Q: The target is an HxlR family transcriptional regulator from Actinomycetes.

Target sequence: MSDARHADCPAREVLDHLTGRWAVLVLGVLRSRAHRYHELRAEVDGISDKMLSHTLRVLTGDGLLDRVVTAASPPEVTYSLTDLGRGASAALQPMLDWIRDHAEEITSAGRKKPDGVTRGARPTIGR

Starting minibinder: SSEEAEAVRRYIEEEIDRLFEELKREVPQVSKEEIKGLLDELREAALKMLDAAVEYGVSLNLVIFAFEILQDLSREIMYKKAQ

Predicted complex (target, then binder):
């Protein structure tokens, strides 16, 4: 039977994947230069305003992005990577490269629905 | 810590072994060599991510998260080949 930990794992994994996917893409776009909100919205294909705003808030709160108000009239907000954000983006580059190399294979067909896949226990990481 | 990094490396290797056995069983129409080729690419990407995260002091949870995405995508690629 399931206990509370087992009942929570599938929902947590779904949330982690959704949030993480957009985060990875946003970090990748920001590697080249700082972007305004609308530029990010245009470059991250398929992201909604709700998801982009959430992703930016999380990444900024995690210390991966700087949110900077430009000296314009009216002022505009730009996002850029912190040093930690650059490290995160660099650590994710092999993933981005792999996805790019297989992009057509990934997107060309309707998705095959896997059965309930179970992973082994994740290692415990300190903060 | 080097202890945490080793634990993540072990997780990656064990999960790749599990995925290899799964794919051999679930998509026998794809050769073992083709399965191994994709999983070797997955392993290489995952270990590069781990090395970079250690070097830059980035949370290893990011590596685990990214690796699990690539596991799922690798699975999708192979199941599609079985169609």
């Amino acid at each position: 039977m399931s206990d509370a930990r087992h009942a929570d794992c599938p929902a947590r994994e779904v949330l982690d994947h959704l949030t993480g996917r957009w985060a990875v893409l946003v970090l990748g776009v920001l590697r080249s230069r700082a972007h305004r909100y609308h530029e990010l919205r245009a470059e991250v294909d398929g992201i909604s305003d709700k998801m982009l705003s959430h992703t930016l808030r999380v990444l900024t709160g995690d210390g991966l992005l700087d949110r900077v108000v430009t000296a314009a009239s009216p002022p505009e907000v730009t996002y850029s990577l912190t040093d930690l954000g650059r490290g995160a983006s660099a650590a994710l580059q092999p993933m981005l490269d792999w996805i790019r190399d297989h992009a057509e294979e990934i997107t060309s067909a309707g998705r095959k629905k896997p059965d309930g896949v179970t992973r082994g226990a994740r290692p415990t990481i300190g903060r | 810590s080097s202890e945490e990094a080793e634990a993540v490396r072990r997780y990656i290797e064990e999960e790749i072994d599990r995925l290899f056995e799964e794919l051999k069983r679930e998509v026998p129409q794809v050769s073992k060599e083709e399965i191994k080729g994709l999983l070797d690419e997955l392993r290489e990407a995952a270990l590069k991510m781990l090395d970079a995260a250690v070097e830059y002091g980035v949370s290893l949870n990011l590596v685990i998260f990214a690796f699990e995405i690539l596991q799922d995508l690798s699975r999708e690629i192979m199941y599609k080949k079985a169609q």

A: All structures and binding outcomes here are computational predictions, not laboratory measurements.

Q: What happens with lysine in place of the binder's Glu3?

A: Predicted binding is about the same. Neither side chain at this first-helix position makes steady contact with the target, which may be why reversing the charge matters so little. The starting design remains the current lead.

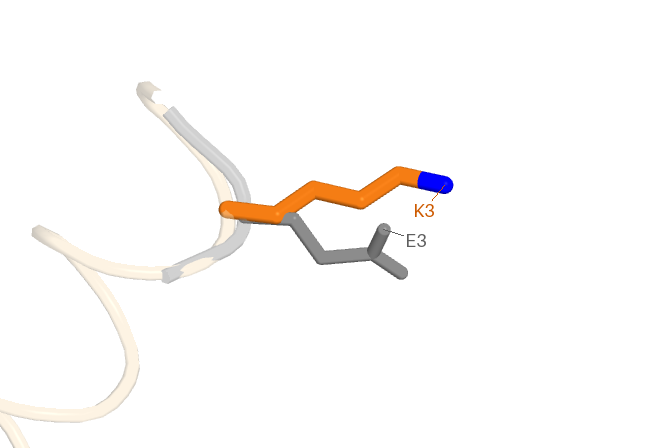
Lysine in place of binder Glu3, with no target residue near enough to draw; close-ups show old side chains in gray, new ones in orange and target residues in blue. Each close-up shows one of several predicted models, with close polar atoms joined by dashes; the text goes by what most predictions agree on, which may be fewer bonds.

Q: What about arginine in place of Tyr79, with asparagine in place of Gln83?

A: The pair makes no real difference to predicted binding and is not kept. Near the binder's C-terminus, Tyr79 rests against target Lys112 and Gln83 grazes it. Neither replacement holds a steady contact, suggesting that these interactions contribute little.

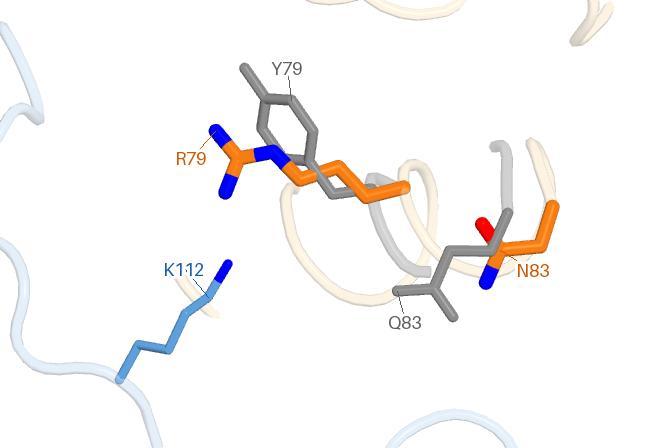
Arginine in place of binder Tyr79 and asparagine in place of Gln83, with target Lys112.

Q: And aspartate in place of Tyr11, with glutamine in place of Glu41?

A: This design is predicted to bind about as tightly as the current lead, which stays. Tyr11, in the first helix, lies against target Ala121, Arg122 and Pro123. Aspartate loses those contacts, the binder shifts, and its Glu4 lets go of target Ile125 and Gly126. In the second helix, glutamine preserves the hydrogen bond to target His102 and adds packing there. The contacts do not explain why the losses cost so little.

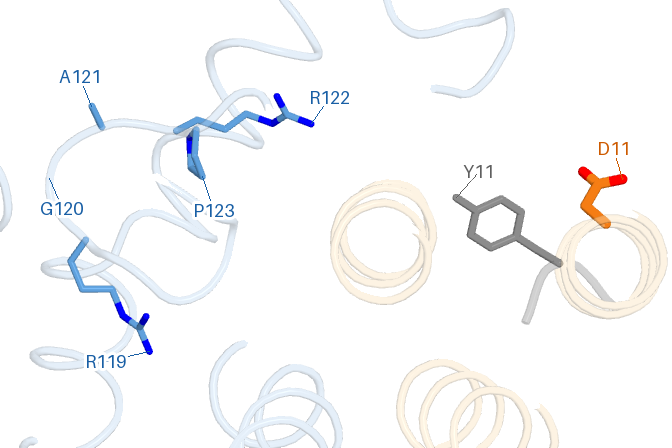
Aspartate in place of binder Tyr11, with the target stretch from Arg119 to Pro123.

Q: What does glutamate in place of Gln29 do?

A: It is predicted to tighten binding, and this design becomes the current lead. The position is in a binder loop, with no steady target contact before or after, while elsewhere binder Met49 loses its packing on target Ala91. Contacts do not account for the gain.

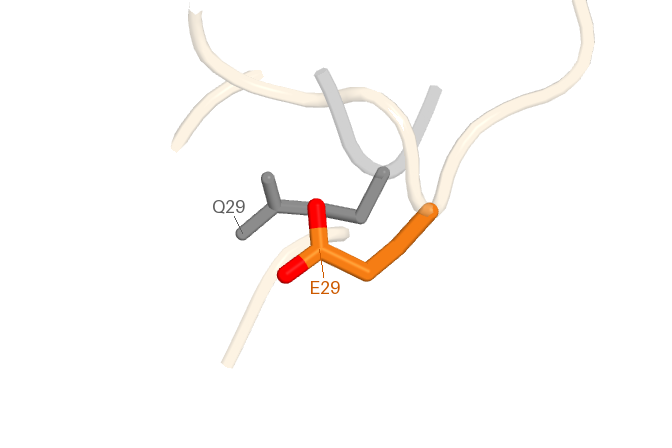
Glutamate in place of binder Gln29, with no target residue near enough to draw.

Q: How about glutamine in place of Glu41, with glutamate in place of Leu62?

A: The design is predicted to bind much more weakly and is dropped. Leu62, in the third helix, sits against target Leu15, Ala88 and Leu92, whereas glutamate only brushes Leu15 and Leu18. Binder Leu70 and Leu73 also lose contact with target Ile99. Gln41 keeps its hydrogen bond to target His102 and appeared earlier without a net penalty, so the likelier cause is a charge placed on a hydrophobic patch, though it is not tested alone.

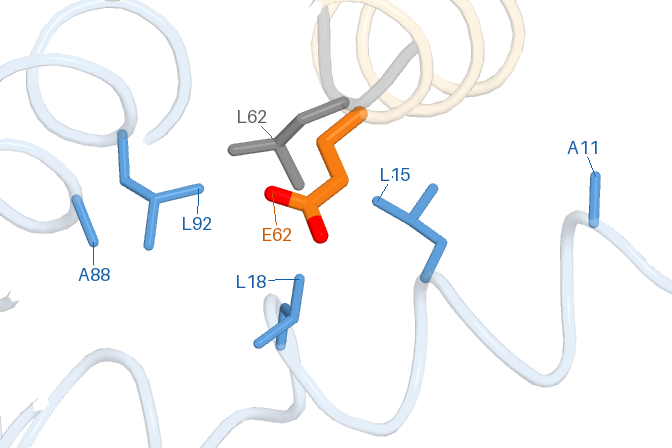
Glutamate in place of binder Leu62, with target Ala11, Leu15, Leu18, Ala88 and Leu92.

Q: What comes of glutamate in place of Ala66?

A: Weaker binding is predicted, so alanine stays. One helical turn from binder Leu62, it touches target Leu15. Glutamate reaches target Leu92 and Met95 instead, and Leu62 loses its own contact with Leu92. These nonpolar neighbours offer a carboxylate no partner, so the longer side chain probably pays for shedding water while disturbing nearby packing.

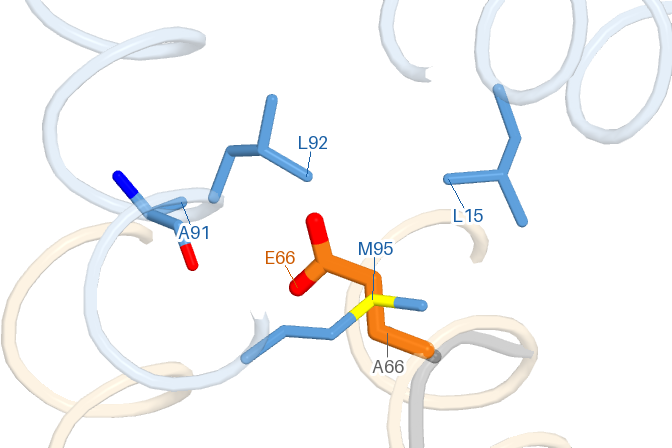
Glutamate in place of binder Ala66, with target Leu15, Ala91, Leu92 and Met95.

Q: And phenylalanine in place of Ala45?

A: This design is predicted to bind more weakly and is set aside. Ala45, in the second helix, fits against target Pro94 and Trp98. Phenylalanine keeps both and also reaches Asp97, with further contacts appearing elsewhere. Added contact does not explain a loss; perhaps the ring is too bulky where the helices approach closely.

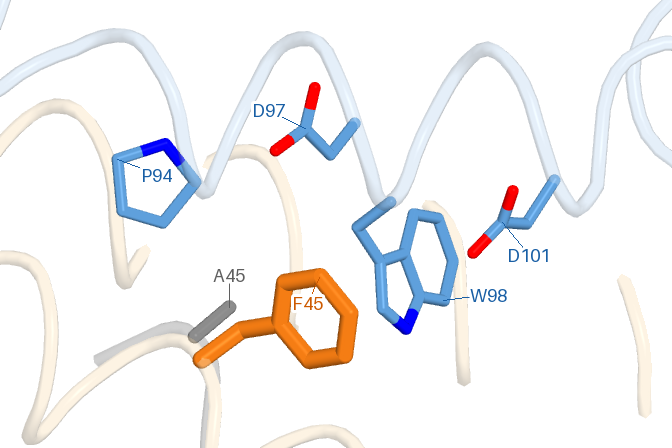
Phenylalanine in place of binder Ala45, with target Pro94, Asp97, Trp98 and Asp101.

Q: What about alanine in place of Tyr11, with phenylalanine in place of Leu62?

A: Together they weaken predicted binding, and neither is kept. Alanine gives up the tyrosine's contacts with target Ala121, Arg122 and Pro123. Phenylalanine retains target Leu15 and Leu92, trading Ala88 for Leu18 and Ala91. The binder shifts, and its Glu4 and Glu15 lose packing on the target's tail. Since losing Tyr11 was tolerated earlier, the ring at 62 may fit poorly, but the two effects cannot be separated.

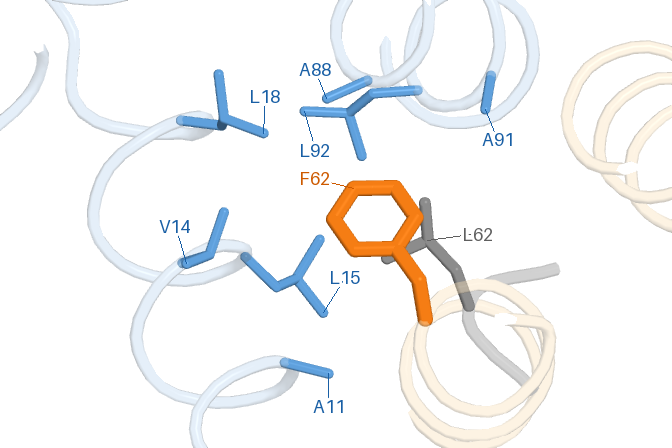
Phenylalanine in place of binder Leu62, with target residues including Leu15, Leu18, Ala91 and Leu92.

Q: How does tyrosine in place of Leu42 fare?

A: The prediction is weaker binding, so leucine remains. Either side chain at this second-helix position only skims target Trp98. Elsewhere, binder Ala66 gains contact with target Met95 while binder Leu70 loses target Ile99. The larger ring may unsettle the binder's helices, though the contacts give no clear reason.

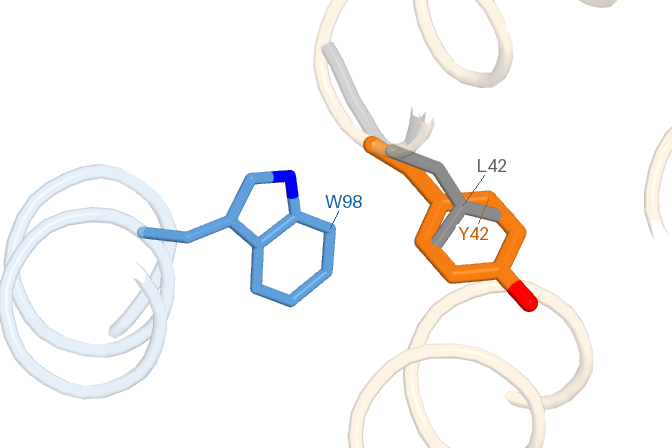
Tyrosine in place of binder Leu42, with target Trp98.

Q: What happens with lysine in place of Glu68?

A: The design is predicted to bind more weakly and is not carried forward. Glu68, in the third helix, forms a salt bridge with target Arg122, and both packs against target Arg119 and makes a backbone hydrogen bond with it. Lysine keeps none of this. The binder shifts, and its Glu4 and Tyr11 lose contacts with the target's tail. A positive charge probably repels the arginines that glutamate helps hold.

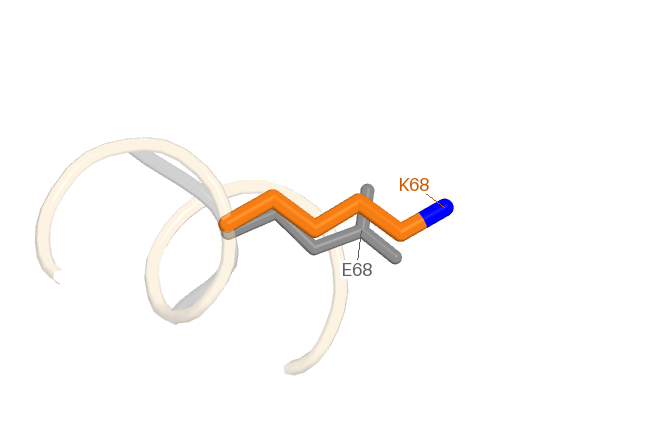
Lysine in place of binder Glu68, with the old binder laid onto the new pose and no target residue near enough to draw.

Q: And histidine in place of Leu70?

A: Predicted binding weakens, leaving the current lead as it is. Leu70, midway along the third helix, nestles against target Met95, Trp98 and Ile99. Histidine loses Ile99, and although binder Glu41 gains a hydrogen bond to Trp98, binder Ala45 loses contact with it. A flat, polar ring seems a poorer match for this hydrophobic surface than branched leucine.

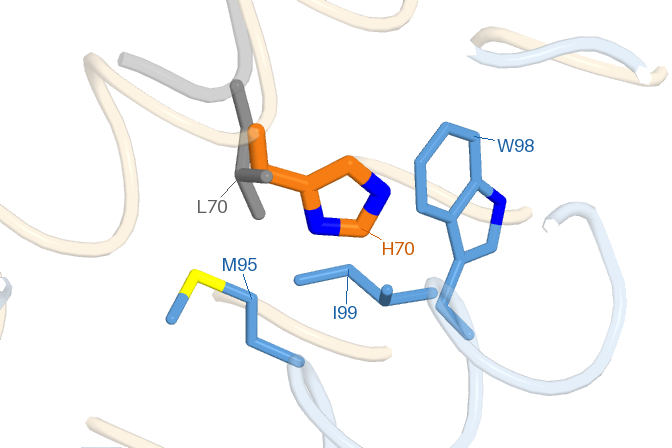
Histidine in place of binder Leu70, with target Met95, Trp98 and Ile99.

Q: What does alanine in place of Phe65 do?

A: It gives a design predicted to bind more tightly, which becomes the current lead. In the third helix, the phenylalanine presses against target Ala11, Arg12 and Arg122; alanine only lightly touches Arg12, Leu15 and Arg122. Less contact is favored here, possibly because the ring crowds the arginines or keeps the helix from settling.

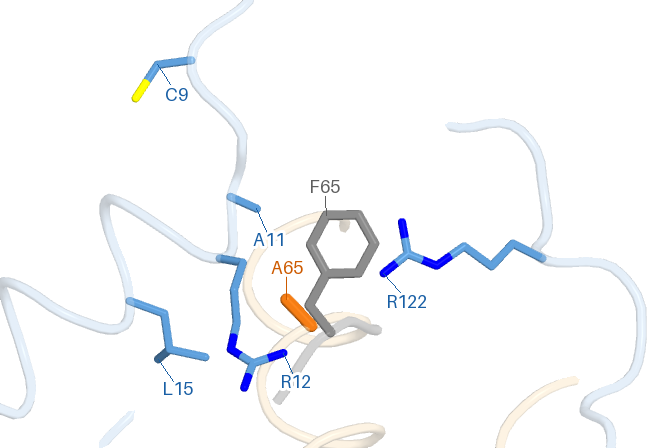
Alanine in place of binder Phe65, with target Cys9, Ala11, Arg12, Leu15 and Arg122.

Q: What about arginine in place of Tyr79 on its own?

A: Predicted binding is essentially unchanged, and tyrosine stays. In the current lead it lies on target Pro114, while arginine finds no steady partner. This end of the third helix again seems to contribute little through position 79.

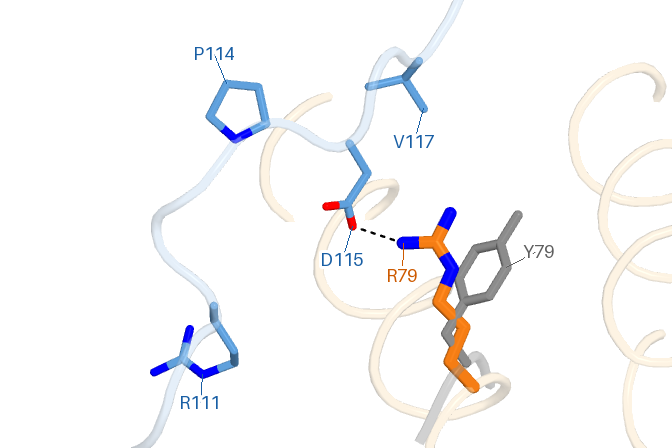
Arginine in place of binder Tyr79, with target Arg111, Pro114, Asp115 and Val117.

Q: And phenylalanine in place of Leu70, with glutamine in place of Glu76?

A: Much weaker binding is predicted, and both are discarded. Like histidine, phenylalanine keeps target Met95 and Trp98 but loses Ile99. Farther along the helix, Glu76 only grazes target Arg111, while glutamine rests on Lys112. Binder Leu38, Ala45 and Arg75 lose contacts too. Both rings at 70 miss Ile99, suggesting that shape matters beyond hydrophobicity, though Gln76 may share responsibility.

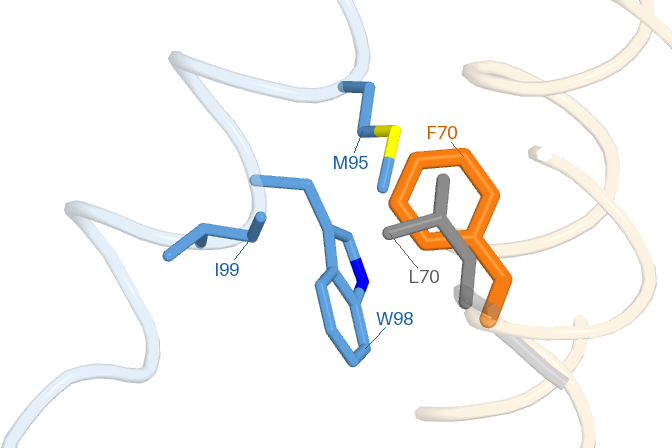
Phenylalanine in place of binder Leu70, with target Met95, Trp98 and Ile99.

Q: How about asparagine in place of Tyr56, with lysine in place of Glu76?

A: This design is predicted to bind about as well as the current lead and does not replace it. At the end of the second helix, Tyr56 covers target Gly87 and Ala90, while asparagine keeps only Gly87. Lysine at 76 swaps a glancing contact with target Arg111 for one with Ile106. Both positions appear tolerant, unless their effects cancel.

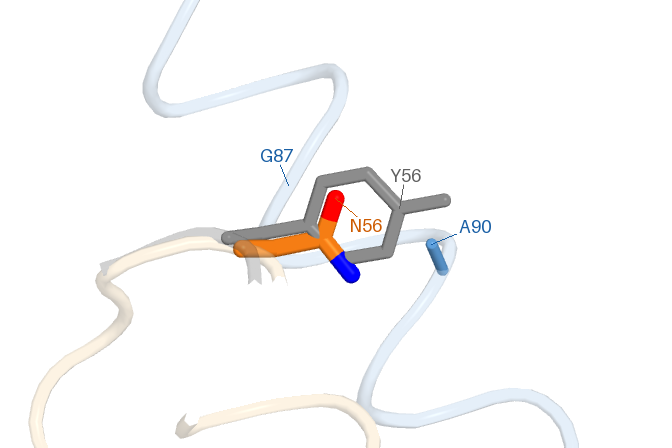
Asparagine in place of binder Tyr56, with target Gly87 and Ala90.

Q: What comes of threonine in place of Ile69, with arginine in place of Tyr79?

A: The pair is predicted to bind more tightly, and the design becomes the current lead. Ile69, in the third helix, packs against target Arg12, Leu15 and Met95. Threonine gives up Leu15 but keeps Met95 and forms a hydrogen bond with Arg12. Arg79 just brushes target Pro114 and made no difference alone on the same lead, so threonine probably supplies the gain. Its hydroxyl and methyl groups suit a boundary between polar and nonpolar surfaces.

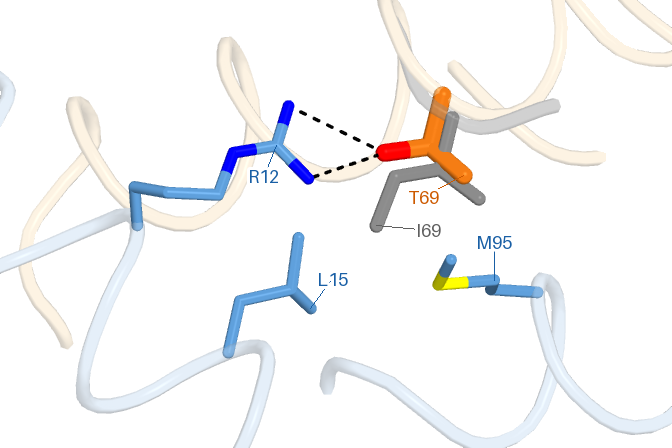
Threonine in place of binder Ile69, with target Arg12, Leu15 and Met95.

Q: And glutamine in place of Ala53, with lysine in place of Asp72?

A: The design is predicted to bind far more weakly and is not kept. Position 53, in the second helix, hardly touches target Ala91 either way. Asp72, in the third, forms a salt bridge with target Arg119, whereas lysine has no steady contact. The binder shifts, and its Glu4 and Val8 lose target Ile125. Charge reversal is the likelier cause, as at 68, but glutamine's bulk may contribute.

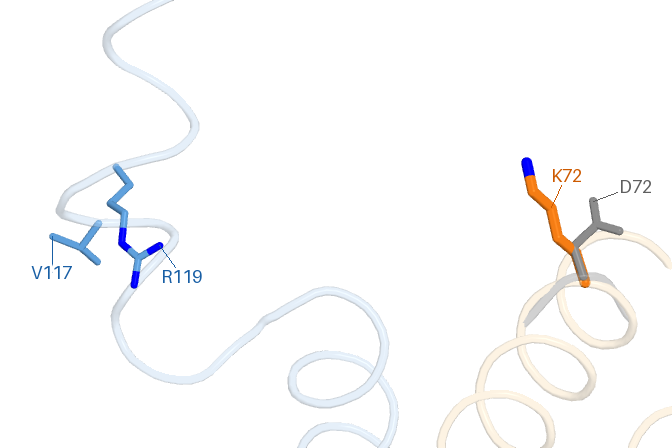
Lysine in place of binder Asp72, with target Val117 and Arg119.

Q: Which design is best overall?

A: It carries glutamate in place of Gln29, alanine in place of Phe65, threonine in place of Ile69 and arginine in place of Tyr79. It is predicted to bind much more tightly than the starting design, with a confidently modelled interface.

Final sequence: SSEEAEAVRRYIEEEIDRLFEELKREVPEVSKEEIKGLLDELREAALKMLDAAVEYGVSLNLVIAAFETLQDLSREIMRKKAQ

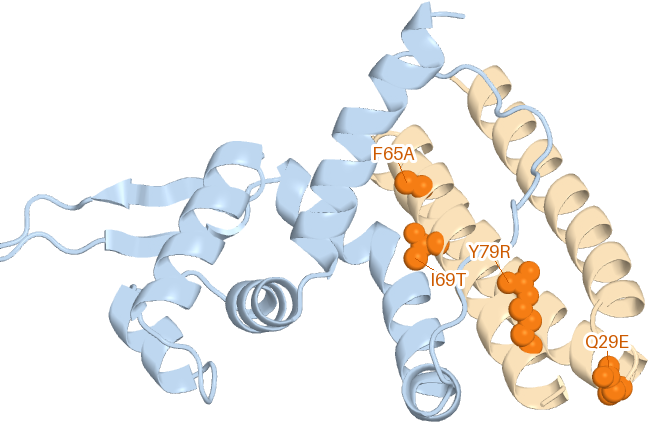
The final complex, with the target in pale blue, the binder in pale orange and side chains that differ from the start as orange spheres.

Q: What does this target want from a binder?

A: The predictions favor a hydrophobic centre on the binder's third helix: Leu62 against target Leu15, Leu18 and Leu92, and Leu70 against Met95, Trp98 and Ile99. Binder Leu73 and Ile77 extend that surface, though neither is varied. Alanine is favored at binder positions 45, 65 and 66.

They also favor polar partners for the target's arginines: binder Thr69 for Arg12, Glu68 for Arg122 and Asp72 for Arg119. Glutamate at binder position 29 helps for reasons the contacts leave unclear, while positions 3 and 79 appear tolerant.

The predictions argue against acidic side chains at 62 and 66, lysine at 68 and 72, and aromatic rings at 42, 45, 62, 65 and 70, with less certainty at 62 and 72, which change only alongside other substitutions.